Target: a DNA binding protein from Caudoviricetes.

Target sequence: MTMQHSTAEKRKRAERLVENLPDMLTASEVMEFFRVSRTTVGEWLKNGSLPGSMKIGRDWRIPKTDIIDLAIKMYGNTEETGEED

Starting binder: SVDEQIELLIAPAKFVFKNGNFLDAQGILKTIRILVKRVKSKKFRRKVRRFNRKFKKKVKAALIAAGMAGEIDDEPDDDD

Modelled complex:
Amino acid sequence: MTMQHSTAEKRKRAERLVENLPDMLTASEVMEFFRVSRTTVGEWLKNGSLPGSMKIGRDWRIPKTDIIDLAIKMYGNTEETGEED
Amino acid sequence: SVDEQIELLIAPAKFVFKNGNFLDAQGILKTIRILVKRVKSKKFRRKVRRFNRKFKKKVKAALIAAGMAGEIDDEPDDDD
Repeated sequence: MTMQHSTAEKRKRAERLVENLPDMLTASEVMEFFRVSRTTVGEWLKNGSLPGSMKIGRDWRIPKTDIIDLAIKMYGNTEETGEED
Repeated sequence: SVDEQIELLIAPAKFVFKNGNFLDAQGILKTIRILVKRVKSKKFRRKVRRFNRKFKKKVKAALIAAGMAGEIDDEPDDDD
């Protein structure tokens, strides 16, 4: 319990962090937000981590809600697997 | 704040490392190493630097195992 934030707290935190982002992001904007490579964002688009994303021509449009959901997953994942020595 | 920026970056760093994106993990760690110098809380700064040292070792080992030893960013850790 105390070692993990509630889902509501995680979402509230994630929403605050993304509040300055547009409702639909480009791949480059996602790269900047998470500080990851284009290859990694491409993997997320391919493996369904950003399920609301739409490919328009060669470009991706990634909904901010997918960014929030992914951030919540990252926080939960790190809290469950990031145990100390 | 810088503390919040660091907390934002730790989760992505662990996540990409778990998924095999070791270069991304190393890059995020480099950013955290820069930011930790601006942390005012001694307790939080020490916690972050401990994380950096442990995680850096994991990333180095993974890069070597993947045959990517030439990609290792072997910058010394600042401890204070």

All structures and binding outcomes here are computed; none has been measured.

## Candidate 1

In the starting design, our current lead, binder Ala11 and Phe15 on helix 1 rest against target Met74/Tyr75/Thr78 and Trp44/Leu70/Met74, respectively. With Ala11Met/Phe15Asn, is binding tightened or loosened?

Prediction: Greatly loosened, by the look of it. The model cannot place the binder reliably. Polar asparagine probably suits this greasy patch poorly, though methionine may share the blame.

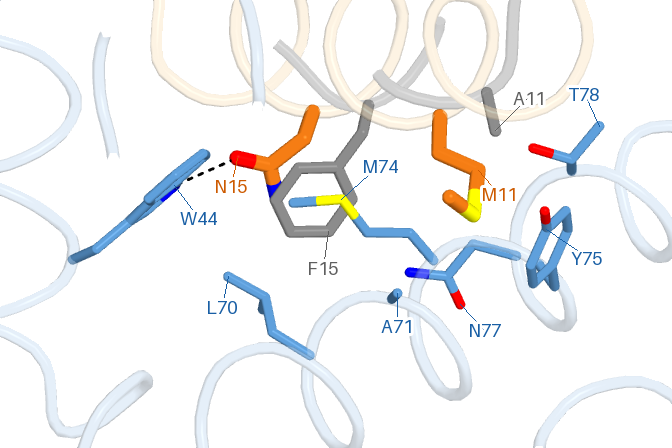
Ala11Met/Phe15Asn near target Trp44, Met74 and Tyr75, with old side chains gray, new ones orange and target residues blue. Only one of the repeated predictions is pictured each time, with dashes for its possible hydrogen bonds; the description keeps to bonds found in a majority of the models.

## Candidate 2

Binder Asn21, in a loop, hydrogen-bonds to target Thr40 and Glu43. Is binding better after Asn21Arg?

Prediction: No, much worse, with no dependable docking. Arginine could pair with glutamate, but may be too long for this spot.

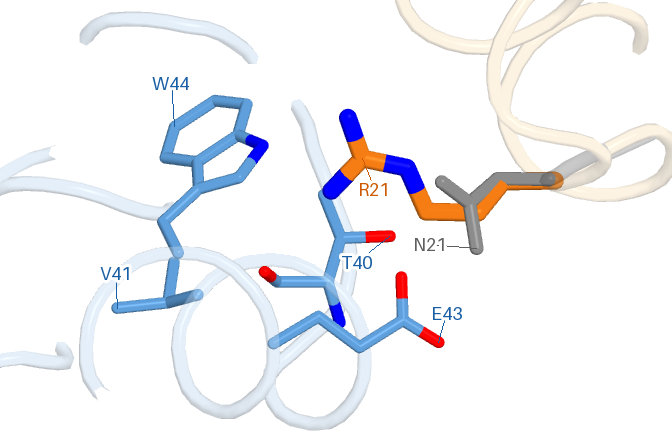
Asn21Arg overlaid on the earlier pose, near target Thr40 and Glu43.

## Candidate 3

Binder Asp24, on helix 2, touches target Val36 and hydrogen-bonds to Ser37 and Thr40. Binder Lys54, on helix 3, forms a salt bridge with target Asp85. How would you characterise binding after Asp24Tyr/Lys54Glu?

Prediction: Severely impaired, and the pose is uncertain. Tyrosine could disrupt the hydrogen bonds, glutamate could repel Asp85, or both.

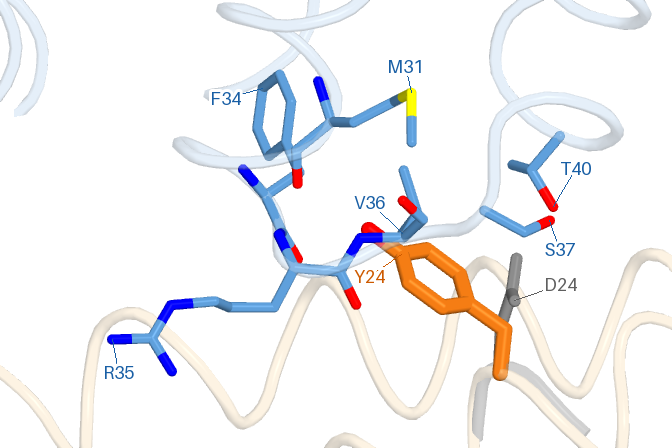
Asp24Tyr overlaid on the earlier pose, near target Val36, Ser37 and Thr40.

## Candidate 4

Binder Ile28, on helix 2, lies against target Arg35. Is binding up, down or flat after Ile28Tyr?

Prediction: Far down, with no convincing complex. The large ring may not fit where isoleucine meets the arginine.

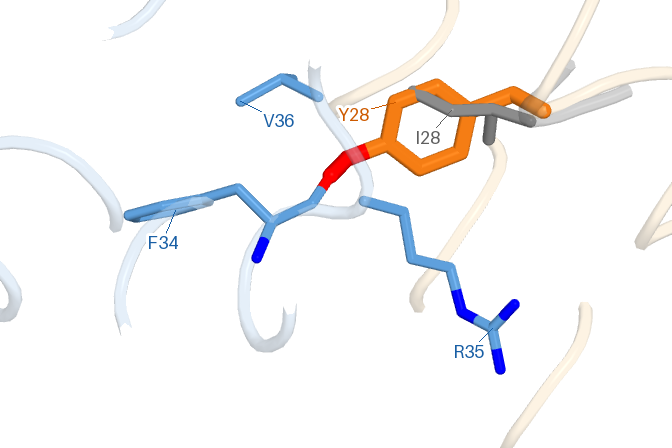
Ile28Tyr near target Phe34, Arg35 and Val36.

## Candidate 5

Binder Phe15 contacts target Trp44, Leu70 and Met74. How does Phe15Trp affect recognition of the target?

Prediction: Recognition improves. Tryptophan keeps Leu70 and Met74, gives up Trp44, and reaches Lys73 and Asn77. Its broader ring probably covers more of that target helix. This becomes the current lead.

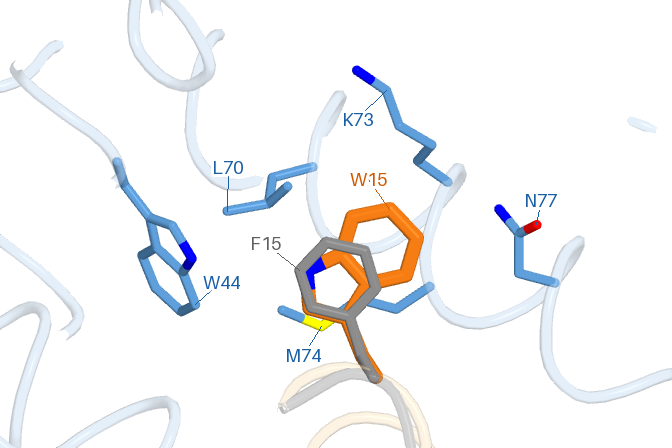
Phe15Trp near target Trp44, Leu70, Lys73, Met74 and Asn77.

## Candidate 6

Binder Trp15 now covers target Leu70, Lys73, Met74 and Asn77, while its neighbor Val16 only grazes target Val36, Thr40 and Trp44. Does Trp15Tyr/Val16Ser tighten or loosen binding?

Prediction: It appears to loosen it sharply, leaving the binder's placement unresolved. Both mutations reduce nonpolar surface, which may explain the loss, but their effects cannot be separated.

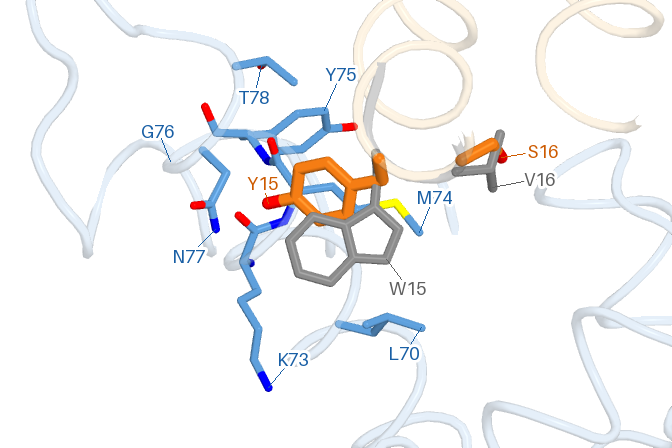
Trp15Tyr/Val16Ser overlaid on the earlier pose, near target Leu70, Lys73, Met74 and Asn77.

## Candidate 7

In the current lead, binder Asn21 hydrogen-bonds to target Glu43. Does Asn21His make binding better, or not?

Prediction: Not better, but far worse, and no trustworthy pose emerges. Histidine can also form hydrogen bonds, so perhaps its ring is poorly positioned in this particular design.

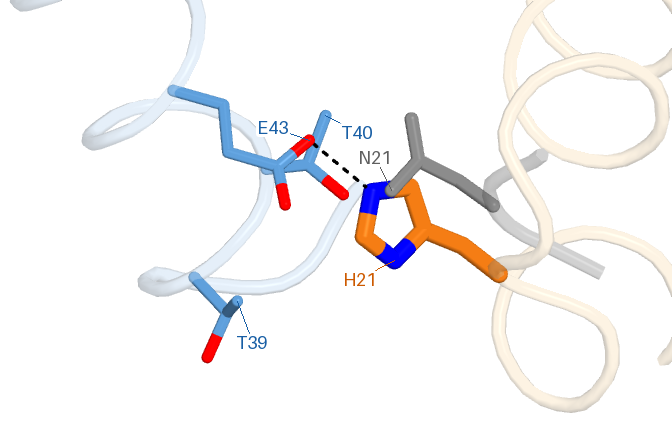
Asn21His near target Thr39, Thr40 and Glu43.

## Candidate 8

Binder Trp15 sits on the target patch around Met74, and binder Asn21 bonds to target Glu43. What is the binding outcome of Trp15Leu/Asn21Leu?

Prediction: Badly impaired binding, without a settled pose. Leucine offers neither tryptophan's broad face nor asparagine's hydrogen bond, and either loss could be responsible.

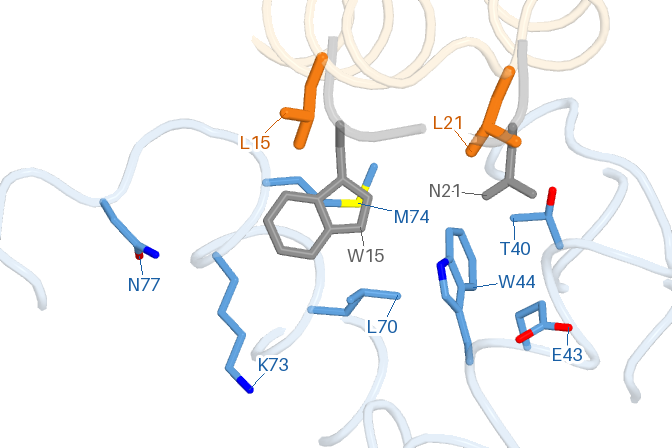
Trp15Leu/Asn21Leu near target Thr40, Glu43, Leu70 and Met74.

## Candidate 9

Binder Lys47, on helix 3, has no lasting contact with the target. Up, down or flat: binding after Lys47Arg?

Prediction: About flat. Arginine keeps the charge and likewise finds no steady partner. The current lead stays.

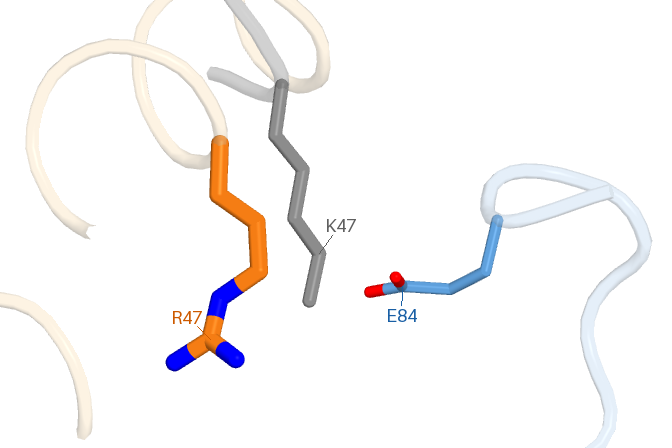
Lys47Arg with target Glu84.

## Candidate 10

Binder Lys18, on helix 1, hydrogen-bonds to target Asn77, as binder Asn21 does to target Glu43. What does Lys18Leu/Asn21Ile do to recognition?

Prediction: Recognition suffers heavily, and the docking is unreliable. Neither new side chain can hydrogen-bond, a plausible cause, though we cannot tell which matters more.

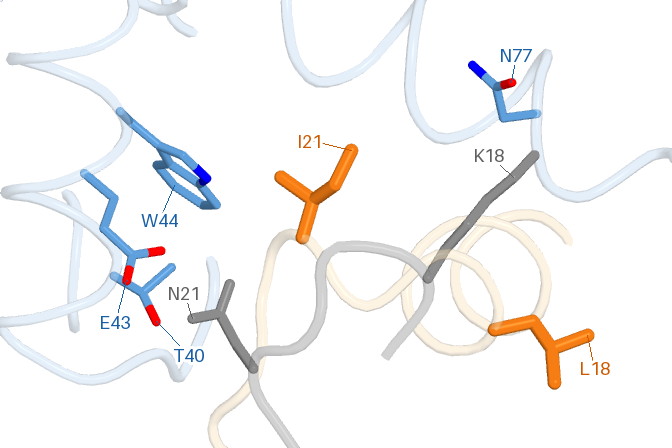
Lys18Leu/Asn21Ile overlaid on the earlier pose, near target Thr40, Glu43 and Asn77.

## Candidate 11

Binder Ala11 touches target Met74 and Tyr75, and binder Ile28 touches target Arg35. With Ala11Gly/Ile28Ser, is binding tighter or looser?

Prediction: Much looser, it seems, with no clear bound arrangement. Both mutations strip away packing surface, and glycine may also destabilize helix 1.

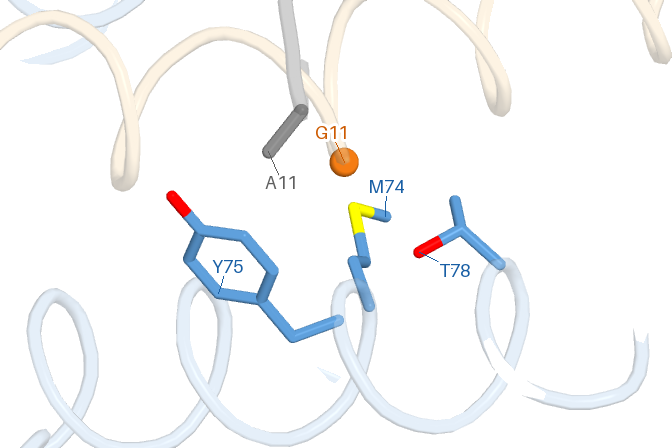
Ala11Gly near target Met74, Tyr75 and Thr78.

## Candidate 12

Binder Ile72, in a loop, makes no consistent target contact. Is binding better after Ile72Val?

Prediction: No, essentially unchanged. Valine also stays off the target, so the missing methyl group probably matters little. The mutation is not kept.

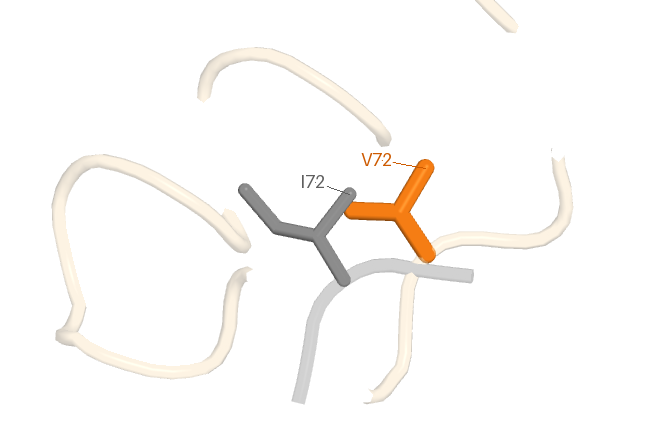
Ile72Val, with no target residue close enough to draw.

## Candidate 13

Binder Asp24 hydrogen-bonds to the backbone and side chain of target Ser37, and to Thr40. How would you describe binding after Asp24Asn?

Prediction: Strongly impaired; the model finds no firm pose. Asparagine is nearly the same size, but is neutral and replaces an acceptor with a donor. The site therefore seems to need the carboxylate itself.

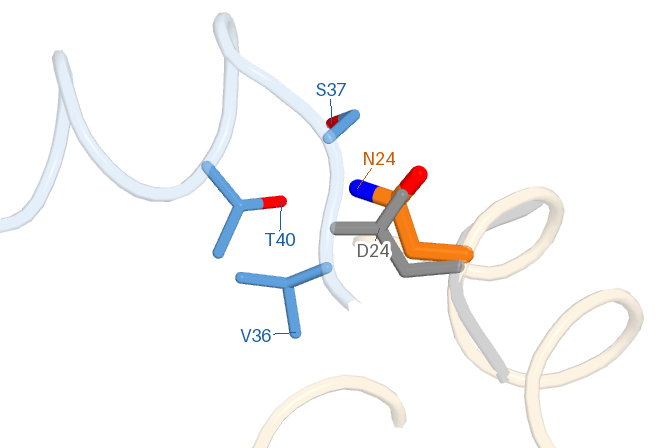
Asp24Asn overlaid on the earlier pose, near target Val36, Ser37 and Thr40.

## Candidate 14

Binder Phe51, on helix 3, does not steadily touch the target. Does Phe51Trp send binding up or down, or leave it flat?

Prediction: Roughly flat. The new ring also stays clear of the target. Binder Trp15 loses contact with target Leu70, at no evident cost. The current lead stands.

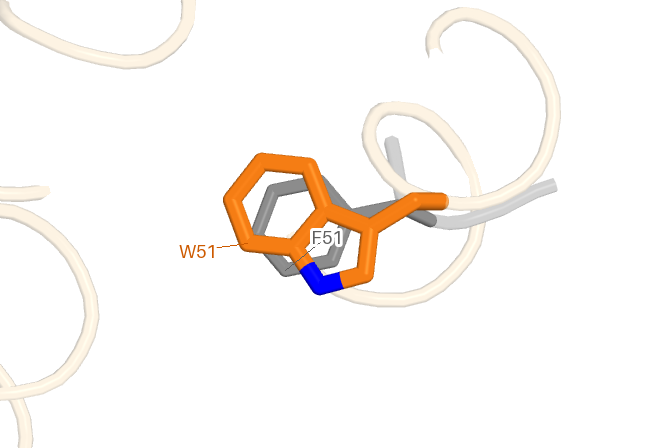
Phe51Trp, with no target residue near enough to show.

## Candidate 15

Binder Pro12, within helix 1, rests on target Phe34 and Met74, and binder Asn21 bonds to target Glu43. What effect does Pro12Thr/Asn21His have on recognition?

Prediction: Recognition improves greatly. Thr12 keeps proline's partners, His21 packs against and hydrogen-bonds to both Thr40 and Glu43, and binder Leu8 gains target Phe34 and Tyr75.

Asn21His alone did badly in this same background, so Thr12 changes how histidine fares. Removing proline may relax the helix and seat both Leu8 and His21 better, although Pro12Thr is untested alone. This becomes the current lead.

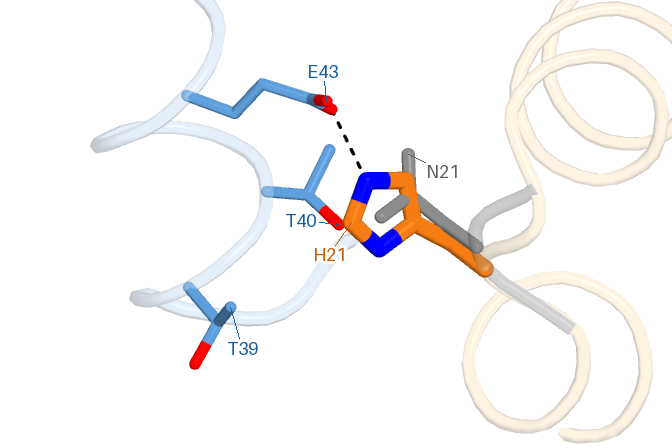
Asn21His near target Thr39, Thr40 and Glu43.

## Candidate 16

Binder Leu8, on helix 1, nestles among target Leu17, Phe33, Phe34 and Tyr75. Is binding tightened or loosened by Leu8Tyr?

Prediction: Considerably loosened, apparently. Tyrosine keeps all those partners and adds Ala71, so the contacts do not explain the drop. Crowding or a buried hydroxyl might.

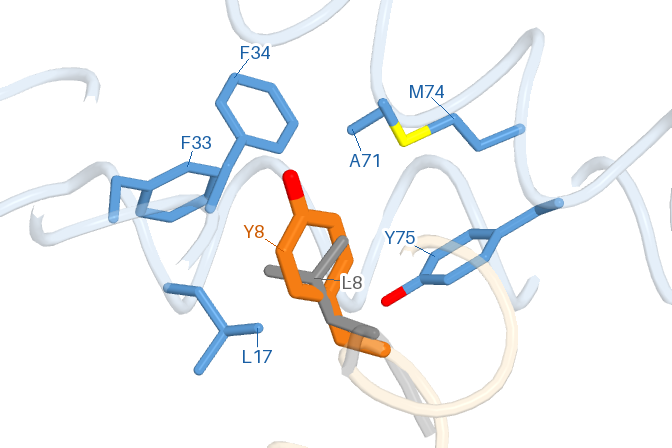
Leu8Tyr near target Leu17, Phe33, Phe34, Ala71 and Tyr75.

## Candidate 17

Binder Ala11 still meets target Met74 and Tyr75. After Ala11Val, is binding better, or not?

Prediction: Not better; about the same. Valine also reaches Thr78, but its poorer fit to helices may offset the extra packing. Alanine stays.

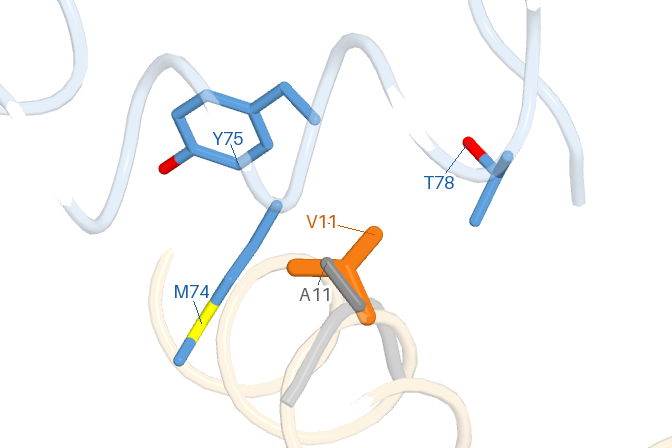
Ala11Val near target Met74, Tyr75 and Thr78.

## Candidate 18

Binder Phe44, on helix 3, has no persistent target contact. How would you characterise the outcome of Phe44Ile?

Prediction: Virtually unchanged binding. Isoleucine makes no steady contact either, and a new salt bridge from binder Lys14 to target Glu83 brings no clear benefit. The mutation is not kept.

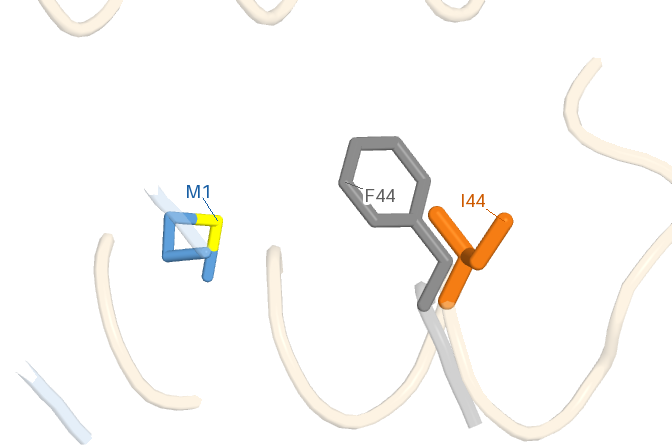
Phe44Ile with target Met1.

## What the predictions favor

The best design is candidate 15, carrying Pro12Thr/Phe15Trp/Asn21His, and it is predicted to bind far better than the starting design.

Final binder: SVDEQIELLIATAKWVFKNGHFLDAQGILKTIRILVKRVKSKKFRRKVRRFNRKFKKKVKAALIAAGMAGEIDDEPDDDD

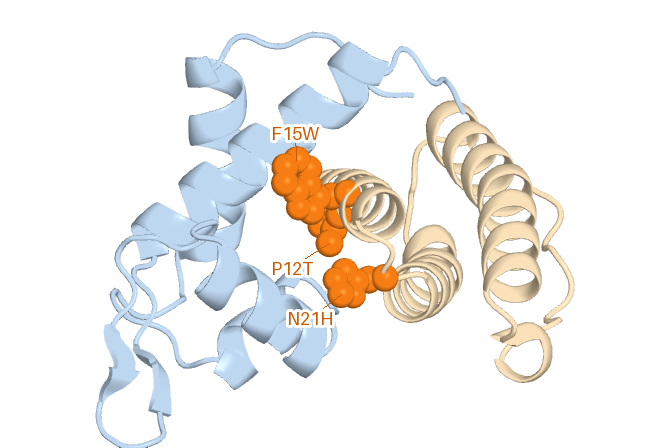
The final complex, with the target pale blue, the binder pale orange and side chains that differ from the start as orange spheres.

The predictions favor a binder whose first helix covers the target's nonpolar surface around Phe34, Met74 and Tyr75. That means leucine at binder position 8, a small side chain such as alanine or valine at 11, and tryptophan's broad ring at 15. Threonine at 12 is favored together with histidine at 21, which bonds to target Thr40 and Glu43. On helix 2, the model prefers aspartate at 24 for target Ser37 and Thr40, and isoleucine at 28 against target Arg35.

Modelled salt bridges also join binder Glu4 and Glu7 to target Arg16 and Arg13, and binder Arg50 and Lys58 to target Asp85 and Glu83, though their value is untested.

The predictions argue against tyrosine at binder positions 8 or 28, asparagine at 24, arginine at 21, and histidine at 21 while Pro12 remains. The mutations tried at 44, 47, 51 and 72, which lack steady target contacts, offer no computed gain.